# Swapping side chains on a nanobody against RNA polymerase subunit delta

The target is the delta subunit of DNA-directed RNA polymerase from Spiroplasma, or possibly one domain of it. The binding site is mostly helical, with a few loop residues, and the binder is a 117-residue nanobody.

Target sequence: MQNETLIEIAYSFLCKKEKSSFNEIWTHVKKQCNISKENEEKFAGELYTGMILNANFFLKNDKFWYKRSEVSLEEIKEQLTRVEIPSNKEDE

Starting nanobody: QVQLQESGGGLVEAGGSLRLSCLGSGLIFDGSAIGWFRQAPGKEREFVASIGLISGSTNYADSVKGRFTISRDNAKNTVYLQMSSLKPEDTAVYYCAGVDRSYNIVWGQGTQVTVSS

Predicted starting complex, target first:
């Protein structure tokens, strides 16, 4: 079989766990792809933003990544509608 | 501030082709990705494709593999979605999406694609 993309490798790793930090996922992806030190920052950033956009990943408030299929609909809706802090809001 | 503007939508016959464009500004180009999503009436927004802006690495939803191609032109800050072999079920509003410096998803306004039978 041909080599997997960074996202595919990251997802396969996450599927073996309940949850994972980005650093754990990145360490695995880096090893699997033999990513050189000079390319690490570029590919780590690309992977992170790609995970944010991918429908199979979900970042919870505890800073761990979960499989989106295992996250409650309530948490998904809360993250998708992130509340911006009102600039003129005063303490009540 | 990340800002995204889609263009290129329209009406096309089944089997036809269409190229969508997403013009981005304020993106984190040092390791950023851009995606295309779509939303048909009465359905949830779904992932279509994404591209890494550094590597050019692509990912596709199974429903579009072999028919859609995502590409980029970093000099123009533009990402393209080339759609071929279009089907009526591809009818949707297509959104491009990026990620801002706070790691929030930023959506464009969307462009309508309608595929007639």
């Amino acid at each position: 079989m041909q080599n997997e993309t960074l996202i595919e490798i990251a997802y396969s790793f996450l599927c073996k766990k309940e949850k994972s930090s980005f650093n754990e996922i990145w360490t695995h992806v880096k090893k699997q792809c033999n990513i050189s030190k000079e390319n690490e920052e570029k590919f780590a950033g690309e992977l992170y933003t790609g995970m944010i956009l991918n429908a199979n990943f979900f970042l919870k408030n505890d800073k761990f990544w979960y499989k989106r299929s295992e996250v409650s609909l309530e948490e998904i809706k809360e993250q998708l509608t992130r509340v911006e802090i009102p600039s003129n809001k005063e303490d009540e | 501030q990340v800002q995204l503007q889609e263009s290129g939508g329209g009406l096309v016959e089944a089997g036809g082709s269409l190229r969508l464009s997403c013009l981005g500004s304020g993106l984190i180009f040092d390791g950023s990705a851009i995606g295309w999503f779509r939303q048909a009436p009465g359905k949830e927004r779904e992932f279509v494709a994404s591209i890494g802006l550094i590597s050019g690495s692509t990912n596709y939803a199974d429903s579009v593999k072999g028919r859609f191609t995502i590409s980029r032109d970093n000099a123009k800050n533009t990402v393209y979605l080339q759609m071929s072999s279009l089907k009526p079920e591809d009818t949707a509003v297509y959104y491009c999406a990026g990620v801002d410096r706070s790691y929030n998803i930023v959506w464009g306004q969307g462009t309508q694609v309608t595929v007639s039978s």

Residues are numbered sequentially along each chain, rather than by an antibody scheme. Each variant is built from and compared with the parent sequence, meaning the best design so far. All structures and effects on binding are computed, and none has been tested experimentally.

## 1. S55T

Ser55, in the binder's CDR2 loop, rests against target Phe43 and hydrogen-bonds to target Glu46 through both backbone and side chain. The S55T swap is predicted to be about neutral for affinity.

Threonine keeps a hydroxyl and both bonds, while its packing shifts from Phe43 to Glu46. That looks like an even trade, and the parent sequence keeps serine.

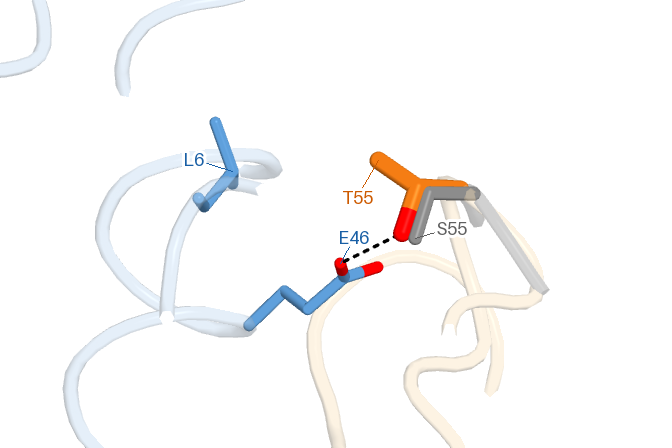
S55T near target Leu6 and Glu46, with the old binder overlaid on the new pose, the old side chain gray, the new one orange and target residues blue. In every panel, a dashed line is a polar contact in that particular model; the description keeps to bonds found in a majority of the models.

## 2. S57D

Binder Ser57, also in CDR2, only grazes target Thr5 and Glu46. The binder bearing S57D outperforms the parent sequence in predicted binding.

Aspartate packs against Thr5 and hydrogen-bonds to the backbone of target Leu6, while binder Tyr103 loses contact with target Thr49. Carboxylates are good partners for backbone NH groups, which may outweigh the like charge of nearby Glu46. S57D is carried forward.

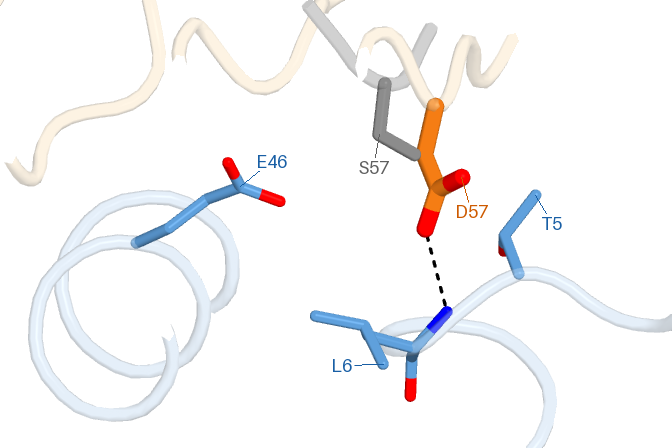
S57D beside target Thr5, Leu6 and Glu46.

## 3. I54S

Binder Ile54 in CDR2 lies against target Lys42 and Phe43, and its backbone bonds to Glu46. For I54S, predicted binding is higher.

Serine keeps all these contacts, although the binder's Leu53 loses a backbone hydrogen bond to Glu46. The contacts do not explain the gain; a small polar residue may simply suit these charged surroundings better. I54S joins the parent sequence.

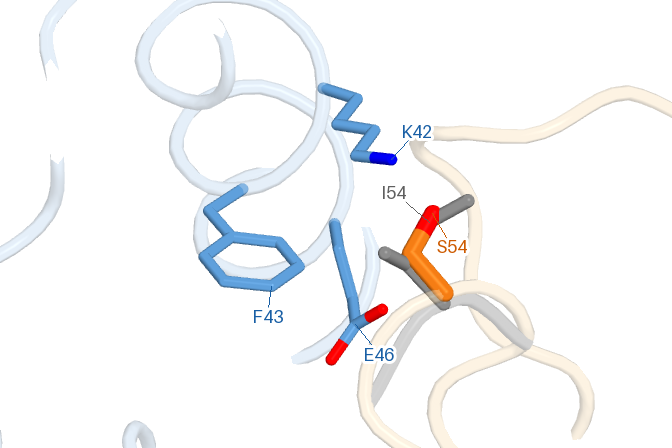
I54S beside target Lys42, Phe43 and Glu46.

## 4. G31R

Binder Gly31 in CDR1 makes a backbone-to-backbone hydrogen bond with target Glu46. Following G31R, the modeled complex shows impaired binding.

Arginine keeps that bond, packs against target Glu41 and Lys42, and forms a salt bridge with Glu41. However, the binder's framework Phe47 loses contact with target Ala55, so the local gain may come at a cost elsewhere. The swap is not kept here.

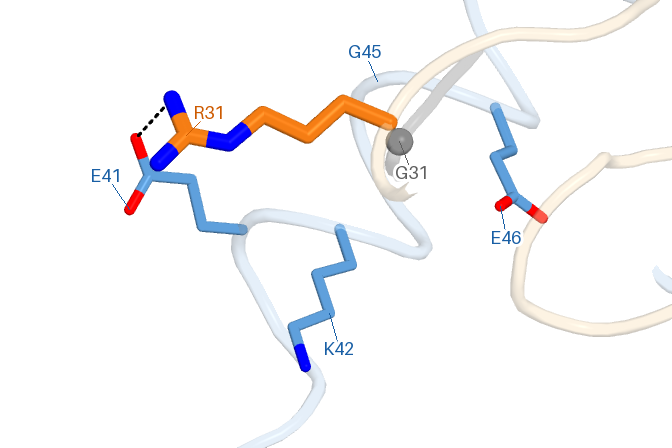
G31R beside target Glu41, Lys42, Gly45 and Glu46.

## 5. G31N, S54L, D57S and I105L

Binder Gly31 and Ser54 bond to target Glu46 through their backbones, Asp57 engages target Thr5 and Leu6, and Ile105 in CDR3 sits against target Ile52 and Leu53. With all four swapped, the prediction is greatly weakened binding.

No reliable pose emerges, so the new contacts are unknown. Undoing S57D and putting a hydrophobic residue back at 54 plausibly contribute, but no single swap can be blamed. The parent sequence stands.

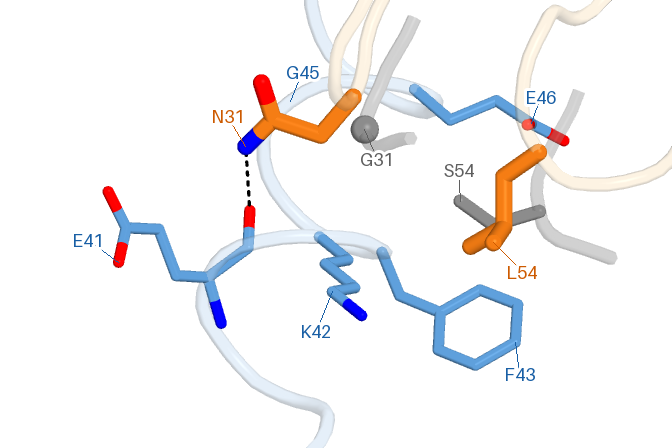
S54L and G31N with target Glu41, Lys42, Phe43, Gly45 and Glu46.

## 6. G35L

Binder Gly35, at the end of CDR1, makes only glancing contact with target Leu53. The G35L swap is predicted to reduce affinity sharply.

The variant cannot be placed on the target with confidence. Target Leu53 already meets binder Phe37, Val99 and Ile105, so a bulky side chain probably crowds that space or disturbs the nanobody's own packing. Glycine stays.

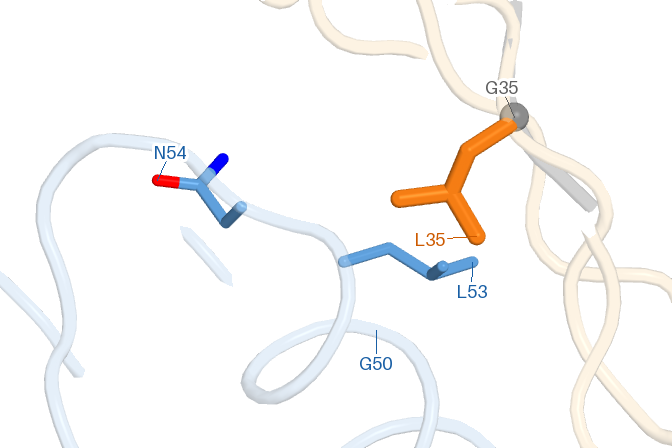
G35L overlaid on the parent's pose, with target Gly50, Leu53 and Asn54.

## 7. A33S, D57T, N59E and I105A

Binder Ala33 bonds through its backbone to target Thr49, Asp57 and Asn59 cover target Thr5 through Ile7, and Ile105 touches target Ile52 and Leu53. The binder bearing these swaps is predicted to fall far short of the parent sequence.

Its pose is uncertain, and it is dropped. Shortening Ile105 could remove hydrophobic packing, while the CDR2 swaps could break hydrogen bonds.

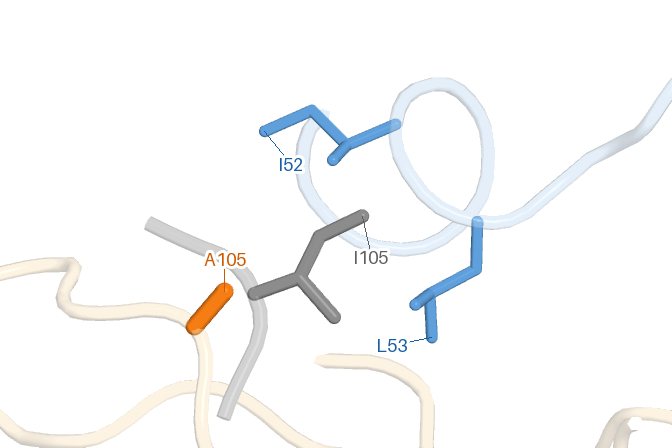
I105A overlaid on the parent's pose, with target Ile52 and Leu53.

## 8. N59D, V99N, Y103F and I105L

Binder Asn59 bonds to target Thr5 and touches Ile7. In CDR3, Val99, Tyr103 and Ile105 together cover target Tyr48, Thr49, Ile52 and Leu53. For this combination, computed binding is much lower.

There is no dependable structure to inspect. A polar asparagine at 99 seems a poor match for a largely hydrophobic patch, though its effect is not isolated. None of the swaps is kept.

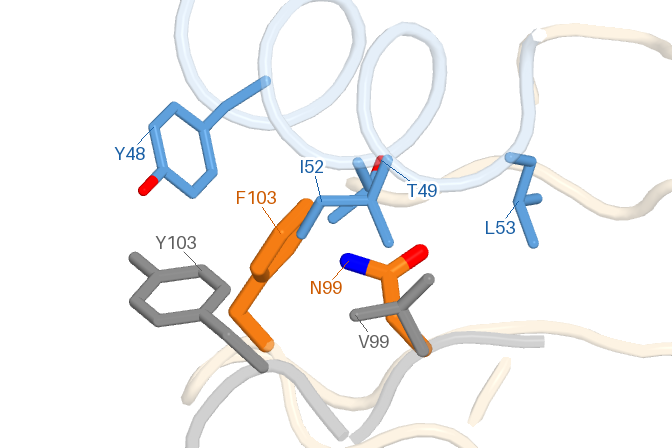
V99N and Y103F overlaid on the parent's pose, with target Tyr48, Thr49, Ile52 and Leu53.

## 9. G31N, D57S, V99L and Y103F

Binder Gly31 and Asp57 bond to the target backbone at Glu46 and Leu6, respectively, while Val99 and Tyr103 both meet target Ile52. Following these swaps, the complex shows severely impaired binding in the prediction.

The pose is unresolved. The CDR3 swaps are conservative, so either that patch is sensitive to shape or the other changes, including the loss of Asp57, may be responsible. The parent sequence is unchanged.

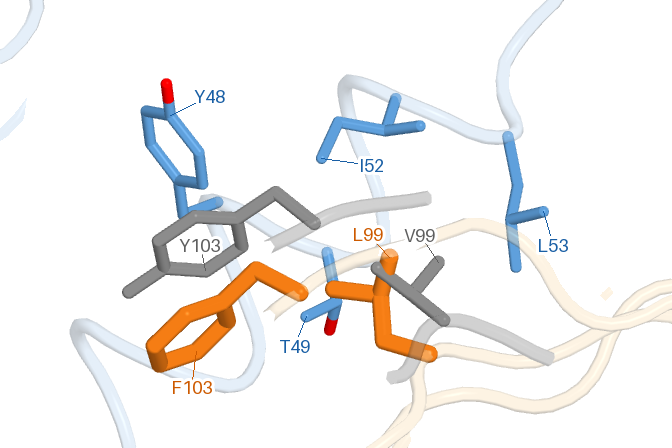
Y103F and V99L overlaid on the parent's pose, with target Tyr48, Thr49, Ile52 and Leu53.

## 10. F29Y, G31R, S55T and T58A

Binder Phe29 has no consistent target contact, Gly31 and Ser55 hydrogen-bond to target Glu46, and Thr58 just brushes target Thr5. Here the prediction is improved binding relative to the parent sequence.

Arg31 keeps the backbone bond, forms a salt bridge with target Glu41 and lies along Glu41, Lys42 and Gly45. Thr55 keeps its bonds and adds packing against target Phe43 and Glu46. Tyr29 and Ala58 gain no contacts, and binder Ser54 loses touch with Lys42.

Alone, G31R is unfavorable and S55T is neutral in an earlier parent, so context appears to matter. This time binder Phe47 keeps its contact with target Ala55, which may help. All four swaps are carried forward, and the credit belongs to the set.

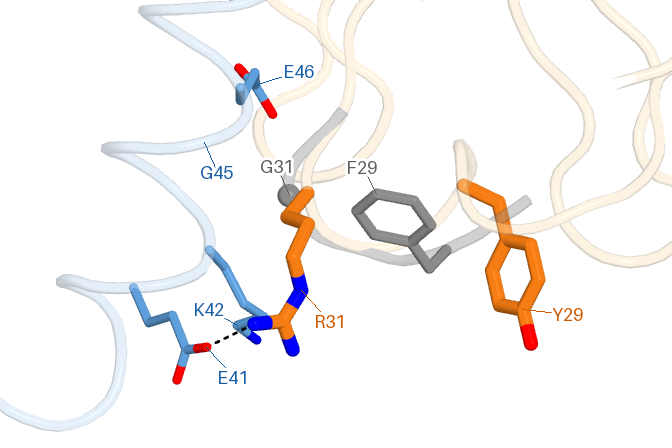
G31R and F29Y with target Glu41, Lys42, Gly45 and Glu46.

## 11. A58H

Binder Ala58 scarcely reaches target Thr5. The A58H swap is expected to reduce affinity greatly.

Histidine is just as marginal a contact, and neighboring binder Asn59 stops packing against Thr5. The ring may unsettle this stretch of CDR2, but the contacts hardly explain so large a loss. Alanine stays.

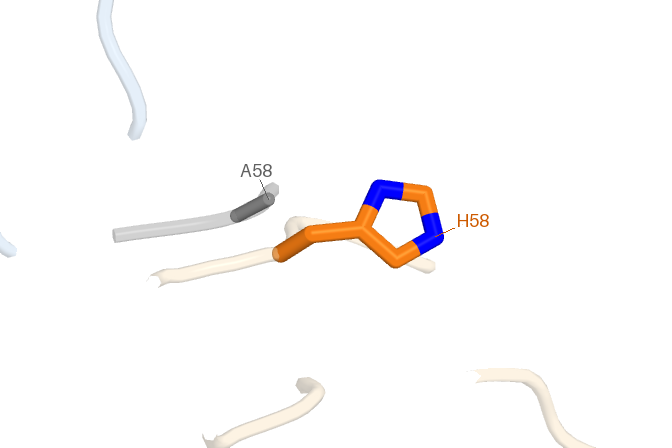
A58H, with no target residue close enough to draw.

## 12. R31Q, S32A, A33V and N59H

Binder Arg31 pairs with target Glu41, Ser32 skims target Glu46 and Thr49, Ala33 bonds to Thr49, and Asn59 engages target Thr5 and Ile7. The binder bearing these swaps underperforms the parent sequence by a wide predicted margin.

It has no trustworthy pose and is set aside. Glutamine cannot form the salt bridge, and larger residues at 33 and 59 may crowd the interface.

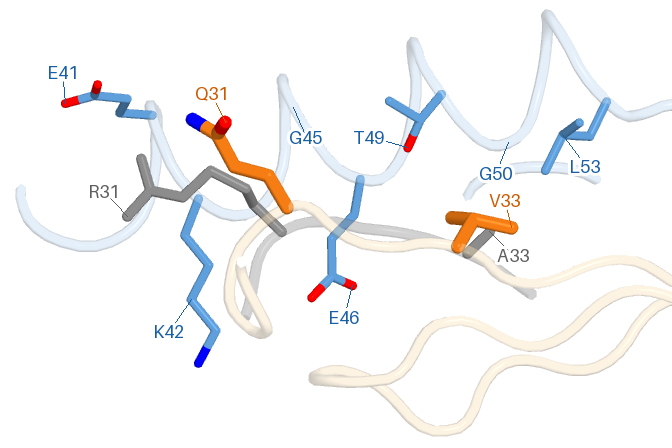
R31Q and A33V with target Glu41, Lys42, Gly45, Glu46, Thr49, Gly50 and Leu53.

## 13. G52N, L53H, A58Y and N59L

In the binder's CDR2, Gly52 and Leu53 lightly touch target Glu46, Ala58 grazes target Thr5, and Asn59 hydrogen-bonds to that threonine. For these swaps, modeled binding is far lower.

The placement is too uncertain to read contacts from. Leucine at 59 cannot make a side-chain hydrogen bond, and a ring at 58 echoes A58H, so either could contribute. The parent sequence stands.

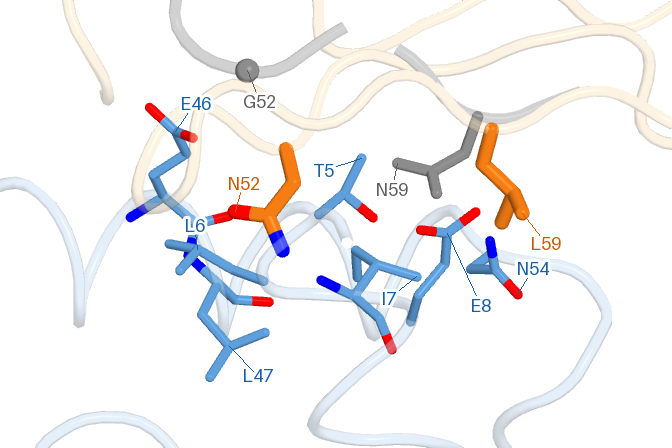
N59L and G52N overlaid on the parent's pose, with target residues including Thr5, Leu6, Ile7 and Glu46.

## 14. G35H, D57P, A97P and V99I

Binder Gly35 and Ala97 sit just within reach of target Leu53. Asp57 bonds to target Leu6, and Val99 rests on target Thr49, Ile52 and Leu53. Following these swaps, the complex shows much poorer predicted binding.

No pose is well supported, and the variant is dropped. Bulk at 35 recalls G35L, while the prolines remove backbone NH groups and may strain the fold.

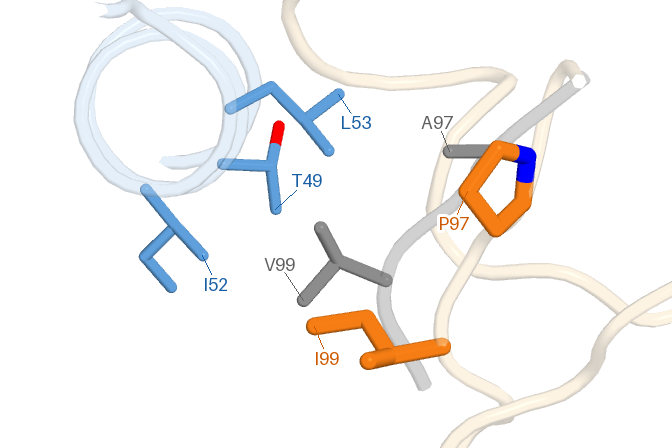
V99I and A97P overlaid on the parent's pose, with target Thr49, Ile52 and Leu53.

## 15. L53R

The binder's own Leu53 has only slight contact with target Glu46. The L53R swap is computed to reduce affinity steeply.

Without a reliable pose, the cause is unclear. Arginine could in principle pair with Glu46, but it may be repelled by target Lys42, or leucine may help shape CDR2. Leucine stays.

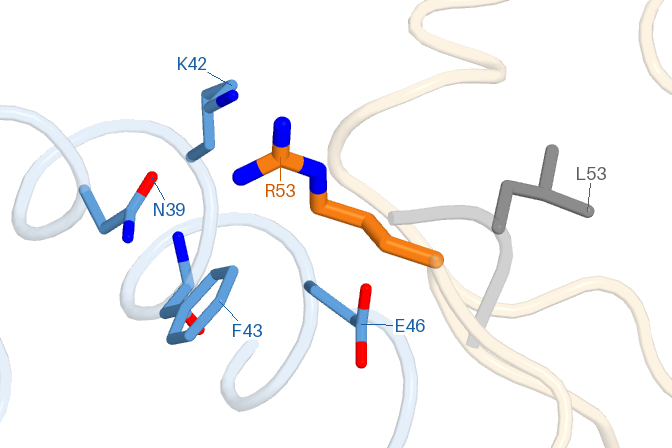
L53R overlaid on the parent's pose, with target Asn39, Lys42, Phe43 and Glu46.

## 16. A33S, S54K, A58S and Y103I

Binder Ala33 bonds to target Thr49, Ser54 meets target Phe43 and Glu46, Ala58 brushes target Thr5, and Tyr103 leans on target Tyr48 and Ile52. The prediction for this set is much weaker binding than the parent sequence.

The binding geometry is again uncertain. Lysine brings positive charge near target Lys42, and isoleucine gives up an aromatic ring, both plausible costs. The swaps are not kept.

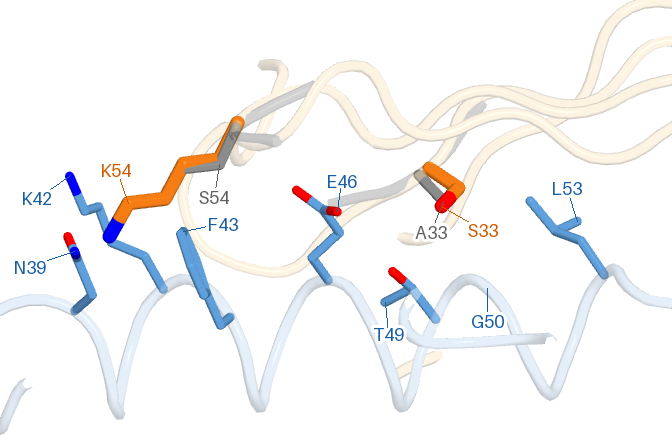
A33S and S54K overlaid on the parent's pose, with target residues including Lys42, Phe43, Glu46 and Thr49.

## What this target wants from a binder

The best design is variant 10, which carries F29Y, G31R, I54S, S55T, S57D and T58A. It is predicted to bind far better than the starting nanobody, and its interface is modeled with confidence.

Final sequence: QVQLQESGGGLVEAGGSLRLSCLGSGLIYDRSAIGWFRQAPGKEREFVASIGLSTGDANYADSVKGRFTISRDNAKNTVYLQMSSLKPEDTAVYYCAGVDRSYNIVWGQGTQVTVSS

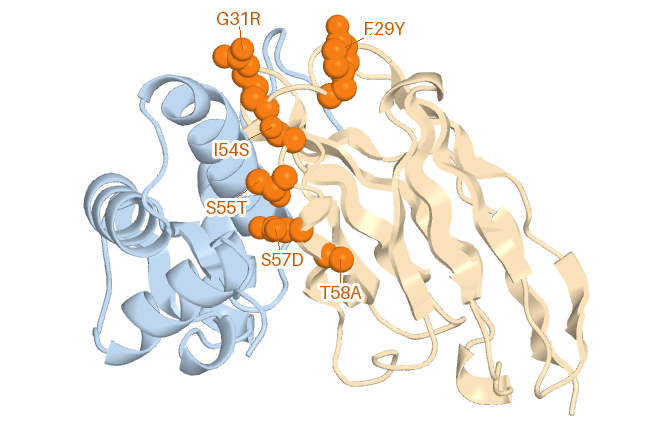
The whole final complex, with the target pale blue, the binder pale orange and side chains that differ from the start as orange spheres.

The predictions favor a binder that surrounds target Glu46 with hydrogen bonds, from the backbone at 31, 54 and 55 and from a serine or threonine hydroxyl at 55. The clearest single gains are a small polar serine at 54 and an aspartate at 57 that reaches the backbone of target Leu6. Binder Asn59 and Ala33 add bonds to target Thr5 and Thr49. Arginine at 31 pairs with target Glu41, but is favored only alongside its companion swaps.

The modeled interface also has a hydrophobic side. Binder Val99, Tyr103 and Ile105 cover target Tyr48, Ile52 and Leu53, helped at Leu53 by framework Phe37 and Phe47. Keeping these aliphatic and aromatic residues looks safest, although the CDR3 positions are only ever changed in combination.

The predictions disfavor leucine in place of binder Gly35, histidine at 58 and arginine at 53. All three positions hardly contact the target, yet each swap alone brings a large predicted loss, which argues for keeping 35 and 58 small and leaving leucine at 53.